# Fitting a minibinder to an anti-sigma factor antagonist

A binder for this site has to cover oily side chains while accommodating the charged and hydroxyl groups around them. Burying hydrocarbon is favorable, but stripping water from a polar group is costly unless a new partner replaces it. The target is an anti-sigma factor antagonist from Acetobacteraceae, or possibly one domain of it.

Target sequence: MQIATREVGKVLVIDLAGRLDSRTAGEVGDRIDAIGTGTAHQVVLNLSGLDFVSSAGLRVILRLARLLQSFGGELQIGAAQPMVAEVLRTAGFDSLLRIHATEADALRAFAA

The starting minibinder has 63 residues, with two helices joined by a loop.

Starting sequence: PDEFEEIIDEKADKIQRINSKPFKPDGEPSKKEYREDLKDFLTEIFEEIEKFKESKEEAEEEQ

All structures and binding outcomes here are computed, not measured. Each trial modifies the current lead, initially the starting design, and is compared with it. Residues belong to the binder unless marked as the target's.

## Trial 1: I18->N/D26->E/D40->E

I18 in the first helix lies against target M83, E86 and V87, while D26 and D40 graze target arginines. What follows from a polar 18 and two longer acids?

Prediction: The design ranks lower. N18 hardly reaches that patch, and E28 loses a hydrogen bond to target S22. Lost hydrophobic contact is a plausible cause.

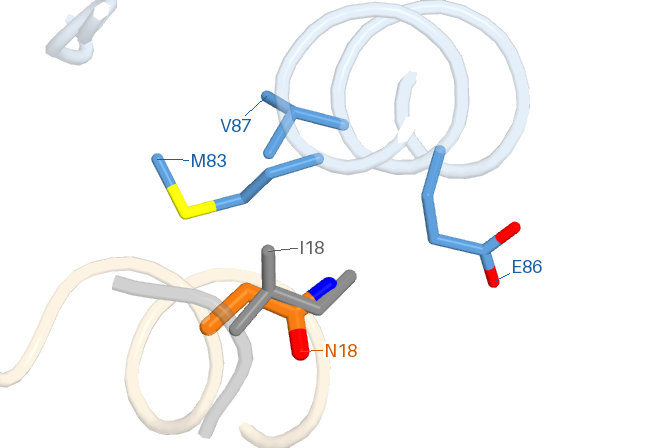
I18->N beside target M83, E86 and V87, with the old side chain gray, the new one orange and target residues blue. In every panel, a dashed line is a polar contact in that particular model; the text counts only contacts that most of the models share.

## Trial 2: I15->W/L38->Q

I15 rests on target V87, T90 and A91, and L38 in the second helix meets target S55. How do a large ring and an amide fare?

Prediction: Binding is less likely, by the model, which finds no reliable placement. Crowding by tryptophan or the polarity of glutamine could be responsible.

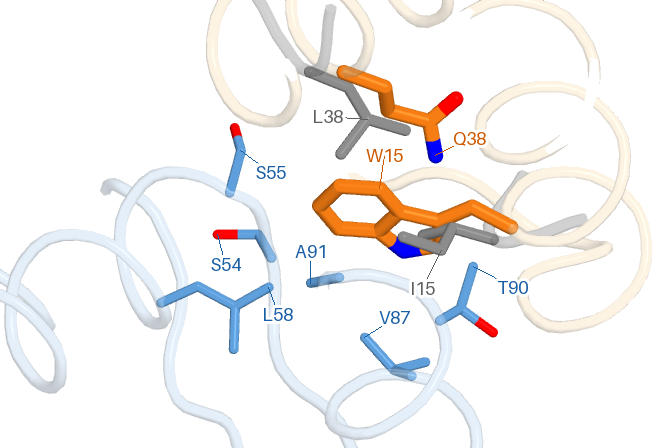
I15->W/L38->Q with target S55, V87, T90 and A91.

## Trial 3: K14->R/F23->V/D37->N

K14 forms a salt bridge with target E86, and F23 brushes target R19. D37 bonds to target S55 and R59. How much do these contacts matter?

Prediction: The rank is about the same, so the lead stays. R14 keeps only target T90, V23 is out of contact and N37 has little. Both salt bridges disappear, suggesting that neither is essential.

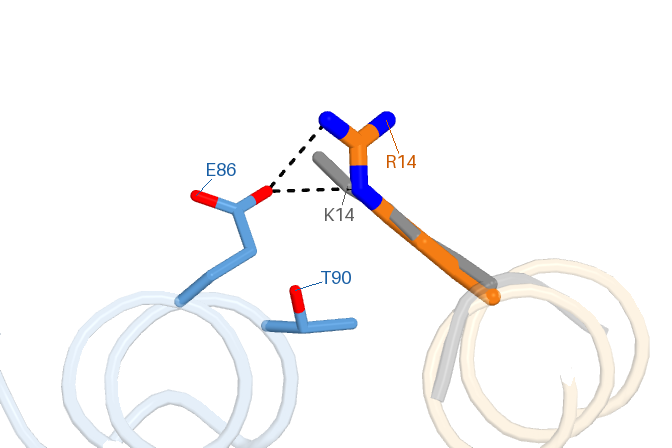
K14->R near target E86 and T90.

## Trial 4: N19->Q/E48->V

N19 touches target F52 and hydrogen-bonds to the backbone of target V53. E48 pairs with target R66. What do a longer amide and a small hydrophobe do?

Prediction: This design ranks higher and becomes the current lead. Q19 keeps the same contacts, while V48 touches target R66 and L96. Added nonpolar contact may outweigh the loss of salt bridges from both E48 and E44 to target R66.

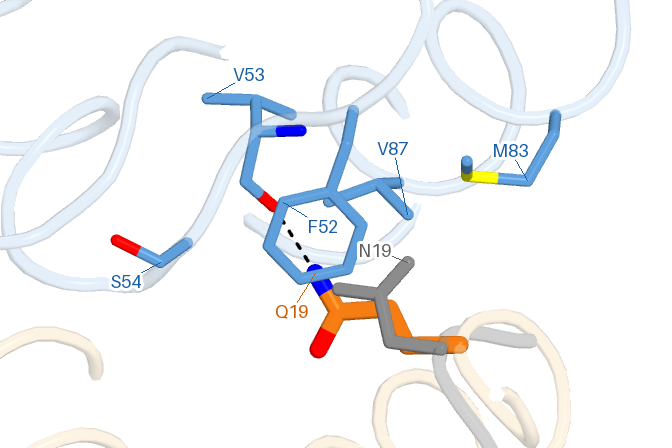
N19->Q near target F52 and V53.

## Trial 5: D37->Y/L38->T/I45->V

D37 and L38 meet target S55, and I45 sits against target L62, F93 and L96. What happens with a ring at 37 and smaller residues at the other two?

Prediction: The variant falls below the lead. Y37 and T38 hydrogen-bond to target R59 and S55 respectively, but V45 scarcely reaches its neighbors and I15 loses target V87. The new bonds probably cannot offset looser packing.

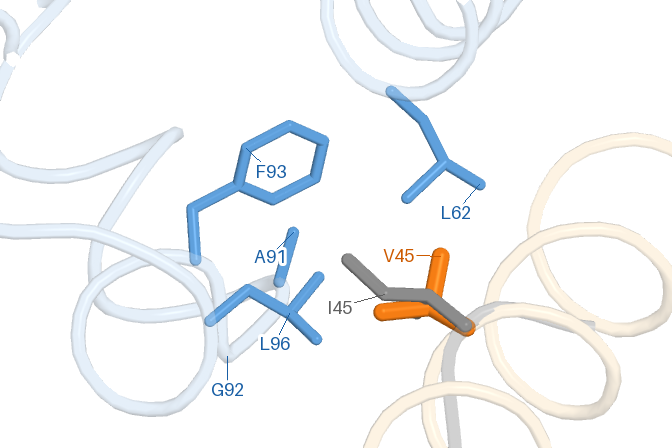
I45->V facing target L62, F93 and L96.

## Trial 6: D26->Y/I45->L

D26 skims target R23, and I45 covers target L62, F93 and L96. Does a loop aromatic, with an isomer at 45, alter the ranking?

Prediction: The two designs rank about level, and the lead is retained. Y26 remains peripheral, and L45 exchanges target L96 for A91. Either isomer seems able to fill this space.

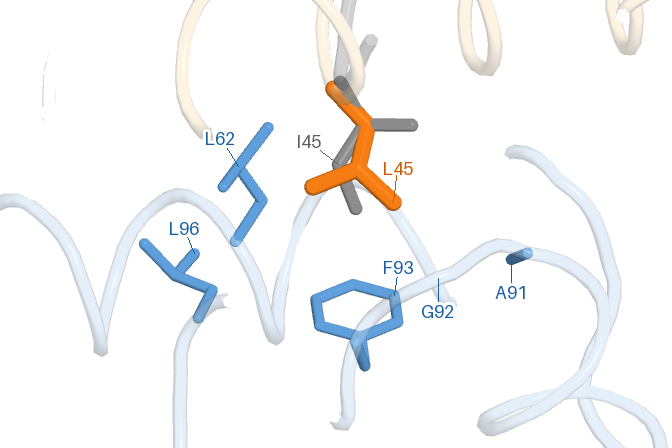
I45->L among target L62, A91, F93 and L96.

## Trial 7: D37->Q/F41->D/I49->M

D37 pairs with target R59, F41 spans target L58, R59, L62 and F93, and I49 meets target G92, S95 and L96. What if the acid moves to 41 and methionine takes 49?

Prediction: By the model, the variant is less likely to bind. The binder shifts: D41 pairs with target R59, Q37 makes little contact and M49 reaches target F93. An acid is probably a poor cover for the hydrophobes that the ring touched.

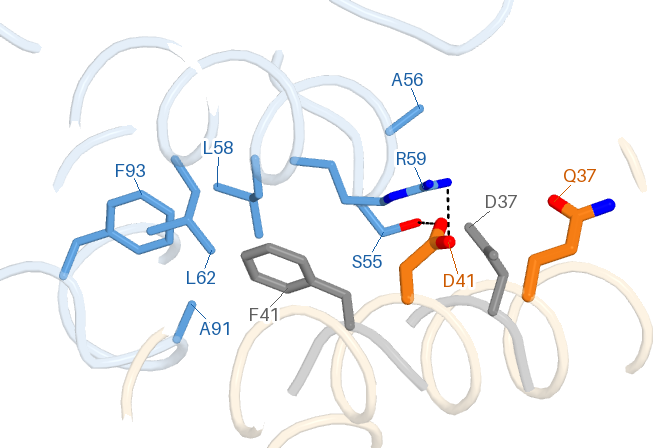
F41->D/D37->Q near target S55, L58, R59, L62 and F93.

## Trial 8: I18->K/Y34->F/F41->M

I18 and F41 cover largely nonpolar patches. Y34 lies along target S54 and S55, hydrogen-bonding to the latter's backbone. How does the design respond to a new charge, a missing hydroxyl and a flexible 41?

Prediction: It ranks far lower, with no dependable binding arrangement to inspect. Lysine against target M83 and V87 is one suspect, consistent with trial 1, but the changes cannot be separated.

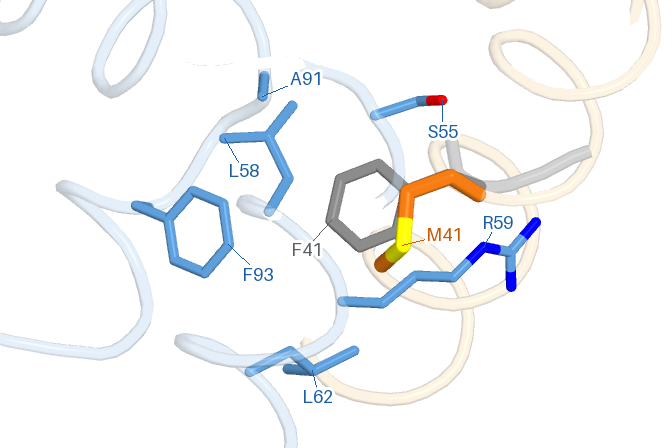
F41->M with target L58, R59, L62 and F93.

## Trial 9: Q19->E/K24->R/E62->N

Q19 touches target F52 and bonds to target V53, while K24 and E62 have no lasting partners. What does an acid at 19 do in this combination?

Prediction: The ranking hardly moves, and the lead stands. E19 keeps target F52 but loses the hydrogen bond, which therefore looks dispensable. R24 and N62 stay unengaged.

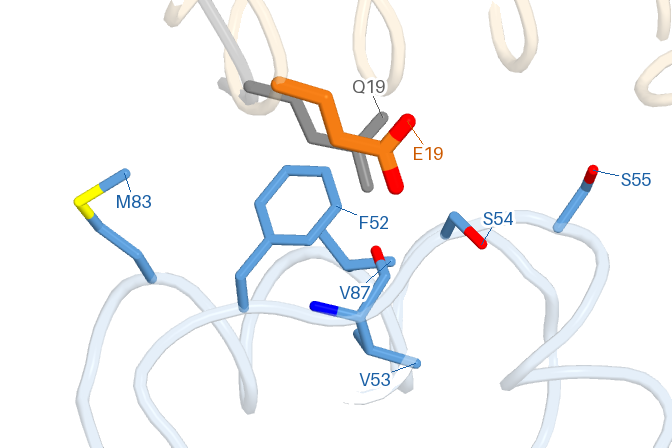
Q19->E beside target F52 and V53.

## Trial 10: G27->Y/Y34->R/F52->W

The backbone of G27 bonds to target S22, Y34 lines target S54 and S55, and binder F52 touches target L96. What comes of these three substitutions?

Prediction: The model finds binding about equally likely, so nothing is carried forward. R34 loses contact, but Y27 bonds to target D21 and touches target R23, and W52 keeps target L96. Gains in the loop may balance the loss at 34.

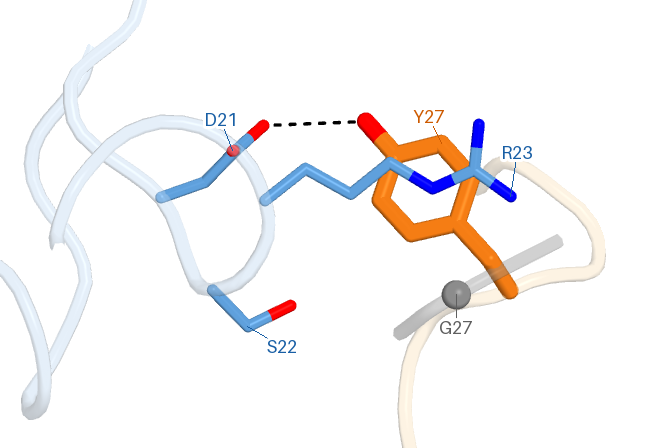
G27->Y near target D21, S22 and R23.

## Trial 11: P22->A/I45->L/A59->L

P22, at the end of the first helix, and A59 make no sustained contact. I45 meets target L62, F93 and L96. What happens when proline goes and two leucines arrive?

Prediction: The design ranks higher, and all three changes enter the lead. A22 touches target F52 and makes a backbone hydrogen bond to target R19. L45 meets target L62, A91, G92 and F93, while L59 stays free. Since I45->L was part of a neutral trial, removing proline's backbone constraint is a plausible contributor.

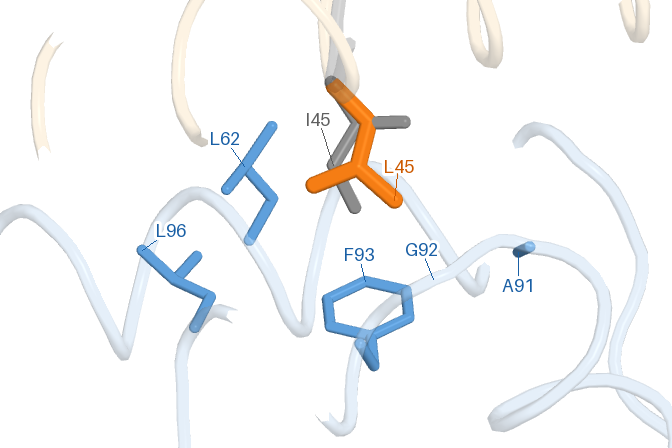
I45->L against target L62, A91, G92 and F93.

## Trial 12: K11->R/K31->Y/F52->V

K11 bonds to the backbone of target T90, K31 is unpartnered and binder F52 rests on target L96. How does this redistribution of bulk fare?

Prediction: It ranks below the lead. R11 bonds to the backbone of target A91, Y31 finds no partner and V52 only grazes target Q69 and L96. Valine may be too short here, where tryptophan was tolerated.

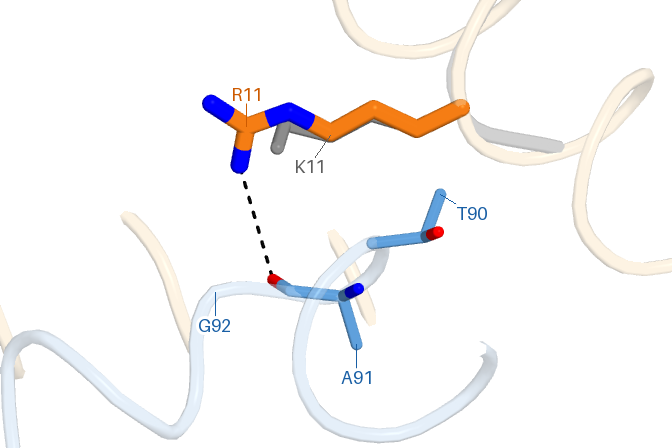
K11->R near target T90 and A91.

## Trial 13: I15->L/G27->I/F41->Y

I15 covers target V87, T90 and A91, G27 bonds to target S22, and F41 spans target L58, R59, L62 and F93. What do an isomer, a branched loop residue and an added hydroxyl bring?

Prediction: Binding becomes less likely, by the model. L15 and Y41 keep the old neighbors, and I27 touches target D21 and R23. D37 loses bonds that earlier seemed expendable, and L45 loses target A91. The contacts offer no clear explanation.

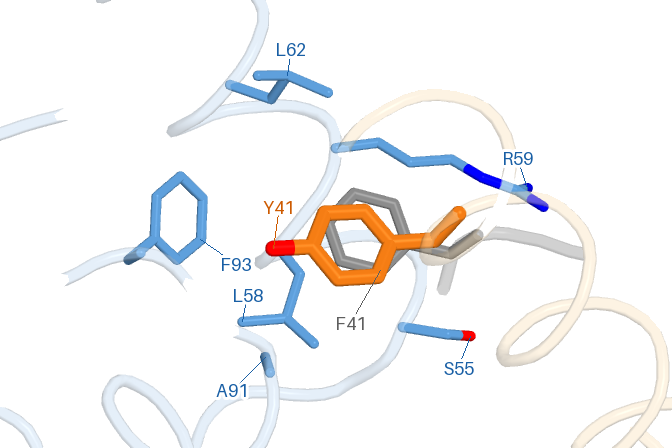
F41->Y among target L58, R59, L62, A91 and F93.

## Trial 14: P1->S/K11->R/D37->K

P1 is away from the interface, K11 bonds to target T90, and D37 engages target S55 and R59. What follows when this set reverses the charge at 37?

Prediction: The variant ranks higher and takes over as the current lead. S1 stays free, R11 bonds to target A91, and K37 just brushes target S55. E44 gains a salt bridge with target R59, perhaps replacing that of D37. Because K11->R also appears in a lower-ranked design, its role is uncertain.

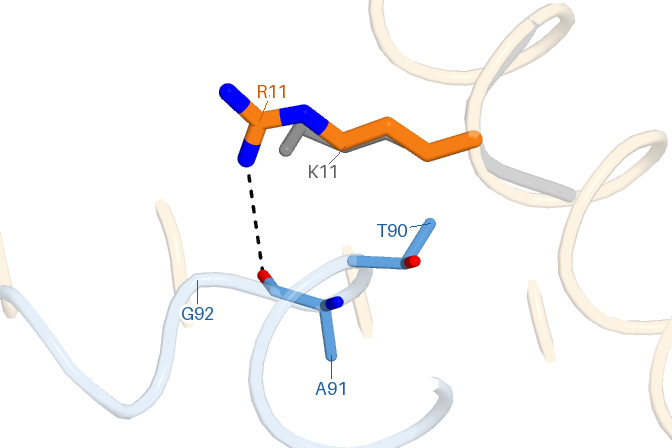
K11->R beside target T90 and A91.

## Trial 15: E6->K/Y34->L/K51->E

E6 and K51 have no regular partners, and Y34 lies along target S54 and S55. What do two charge reversals and a leucine do?

Prediction: A lower rank results. K6 and L34 make no lasting contact, E51 skims target R66, and E28 loses a bond to target S54. Unlike in trial 10, little appears to compensate for losing the tyrosine.

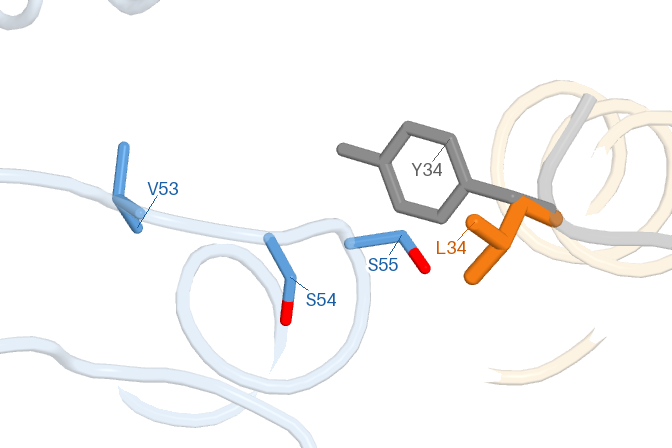
Y34->L near target S54 and S55.

## Trial 16: F23->I/Y34->V/F52->N

F23 grazes target R19 and F52, Y34 meets target S54 and S55, and binder F52 covers target L96. What happens without these three rings?

Prediction: The design is far less likely to bind, by the model. I23 makes a backbone bond to target R19, but A22 and K24 lose that partner. V34 is out of contact and N52 hardly reaches target L96. Weakening several regions together probably explains the large drop.

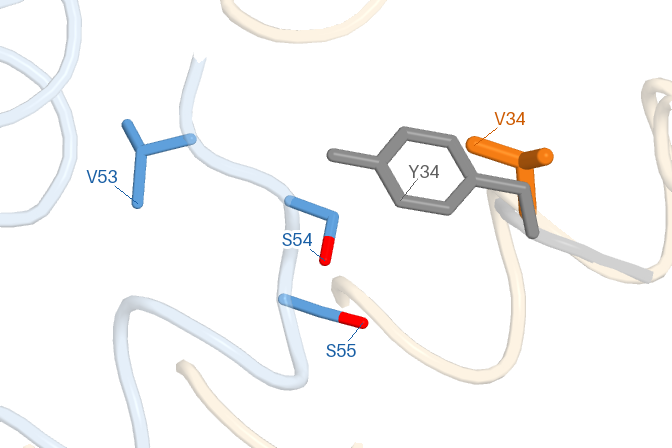
Y34->V by target V53, S54 and S55.

## Trial 17: Q19->M/F23->Q/Y34->F

Q19 touches target F52 and V87 and bonds to target V53. F23 is peripheral, and Y34 bonds to target S55. What is the effect of rearranging these polar groups?

Prediction: The lead ranks higher than this variant. M19 adds contact with target S54 but loses the hydrogen bond, and A22 loses its bond to target R19. Neither Q23 nor F34 holds a contact, suggesting that tyrosine's hydroxyl helps seat its ring.

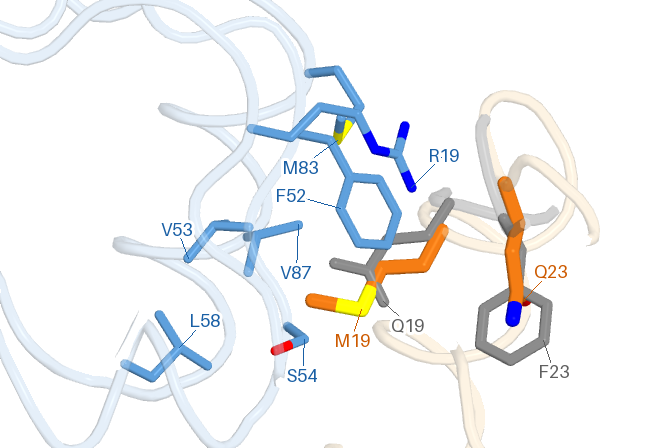
Q19->M/F23->Q near target R19, F52, V53, S54 and V87.

## Trial 18: G27->S/K37->N/F41->M

G27 skims target D21, S22 and R23, K37 brushes target S55, and F41 spans target L58, R59, L62 and F93. How do two small polar residues and a methionine compare?

Prediction: They rank about the same, leaving the lead in place. S27 touches target R23, N37 remains marginal, and M41 keeps target L58 and R59. E44 gains a salt bridge with target R66. Methionine seems tolerable, so it is unlikely to explain trial 8 alone.

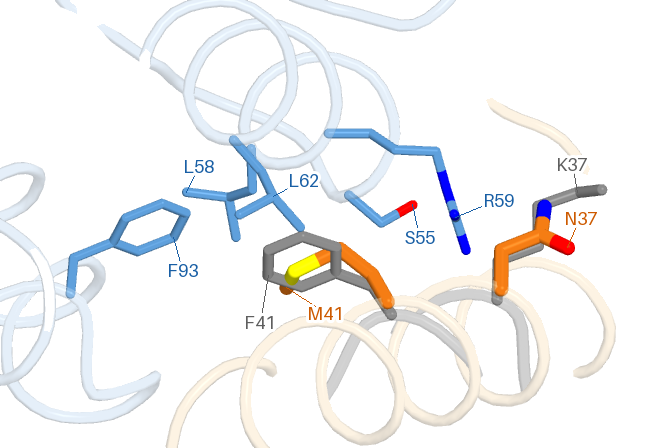
F41->M/K37->N near target S55, L58, R59, L62 and F93.

## Trial 19: R11->Q/G27->V/E57->K

R11 bonds to the backbone of target A91, G27 lightly meets the target loop, and E57 is unpartnered. What do a neutral 11, a branched 27 and a positive 57 give?

Prediction: By the model, binding is more likely, and these changes are kept. Q11 bonds to the backbone of target T90, V27 rests against target D21 and R23, and K57 stays free. The loop contact may help, although isoleucine makes the same contacts in a lower-ranked design.

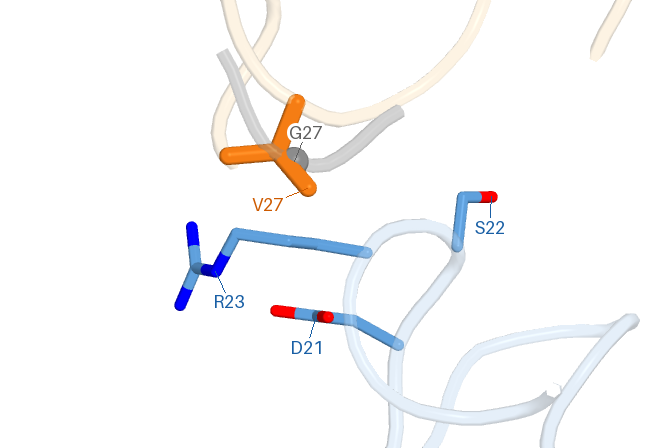
G27->V beside target D21, S22 and R23.

## The final design

The design from trial 19 is the best overall, ranking far higher than the start, with a confidently predicted interface. It carries P1->S/K11->Q/N19->Q/P22->A/G27->V/D37->K/I45->L/E48->V/E57->K/A59->L.

Final sequence: SDEFEEIIDEQADKIQRIQSKAFKPDVEPSKKEYREKLKDFLTELFEVIEKFKESKKELEEEQ

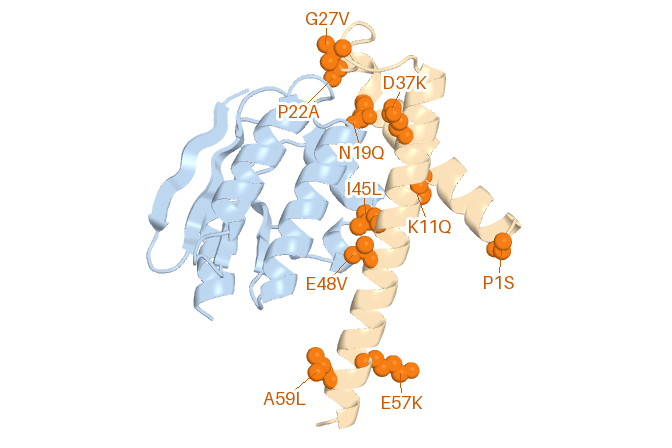
The final complex, with the target pale blue, the binder pale orange and side chains that differ from the start as orange spheres.

## What this target wants

The predictions favor hydrophobic coverage from both helices, though every trial combines changes, so individual preferences are inferences. I15 and I18 cover the patch around target M83, V87 and A91. F41 and leucine or isoleucine at 45 cover target L62 and F93, flanked by L38, L42 and I49. V48 and an aromatic at binder position 52 reach target L96.

Around this core, the predictions favor tyrosine at 34 beside target S55, glutamine at 19 and alanine at 22 near target F52, and a hydrogen-bond donor at 11 facing the target backbone. Valine suits 27 in the final combination. E44 pairs with target R59 and R66, but the salt bridges from 14, 37 and 48 appear expendable.

The changes to avoid, by the model, are polar residues at 18 or 38, an acid at 41, great bulk at 15, small side chains at 45 or 52, and removal of Y34 without compensating contacts.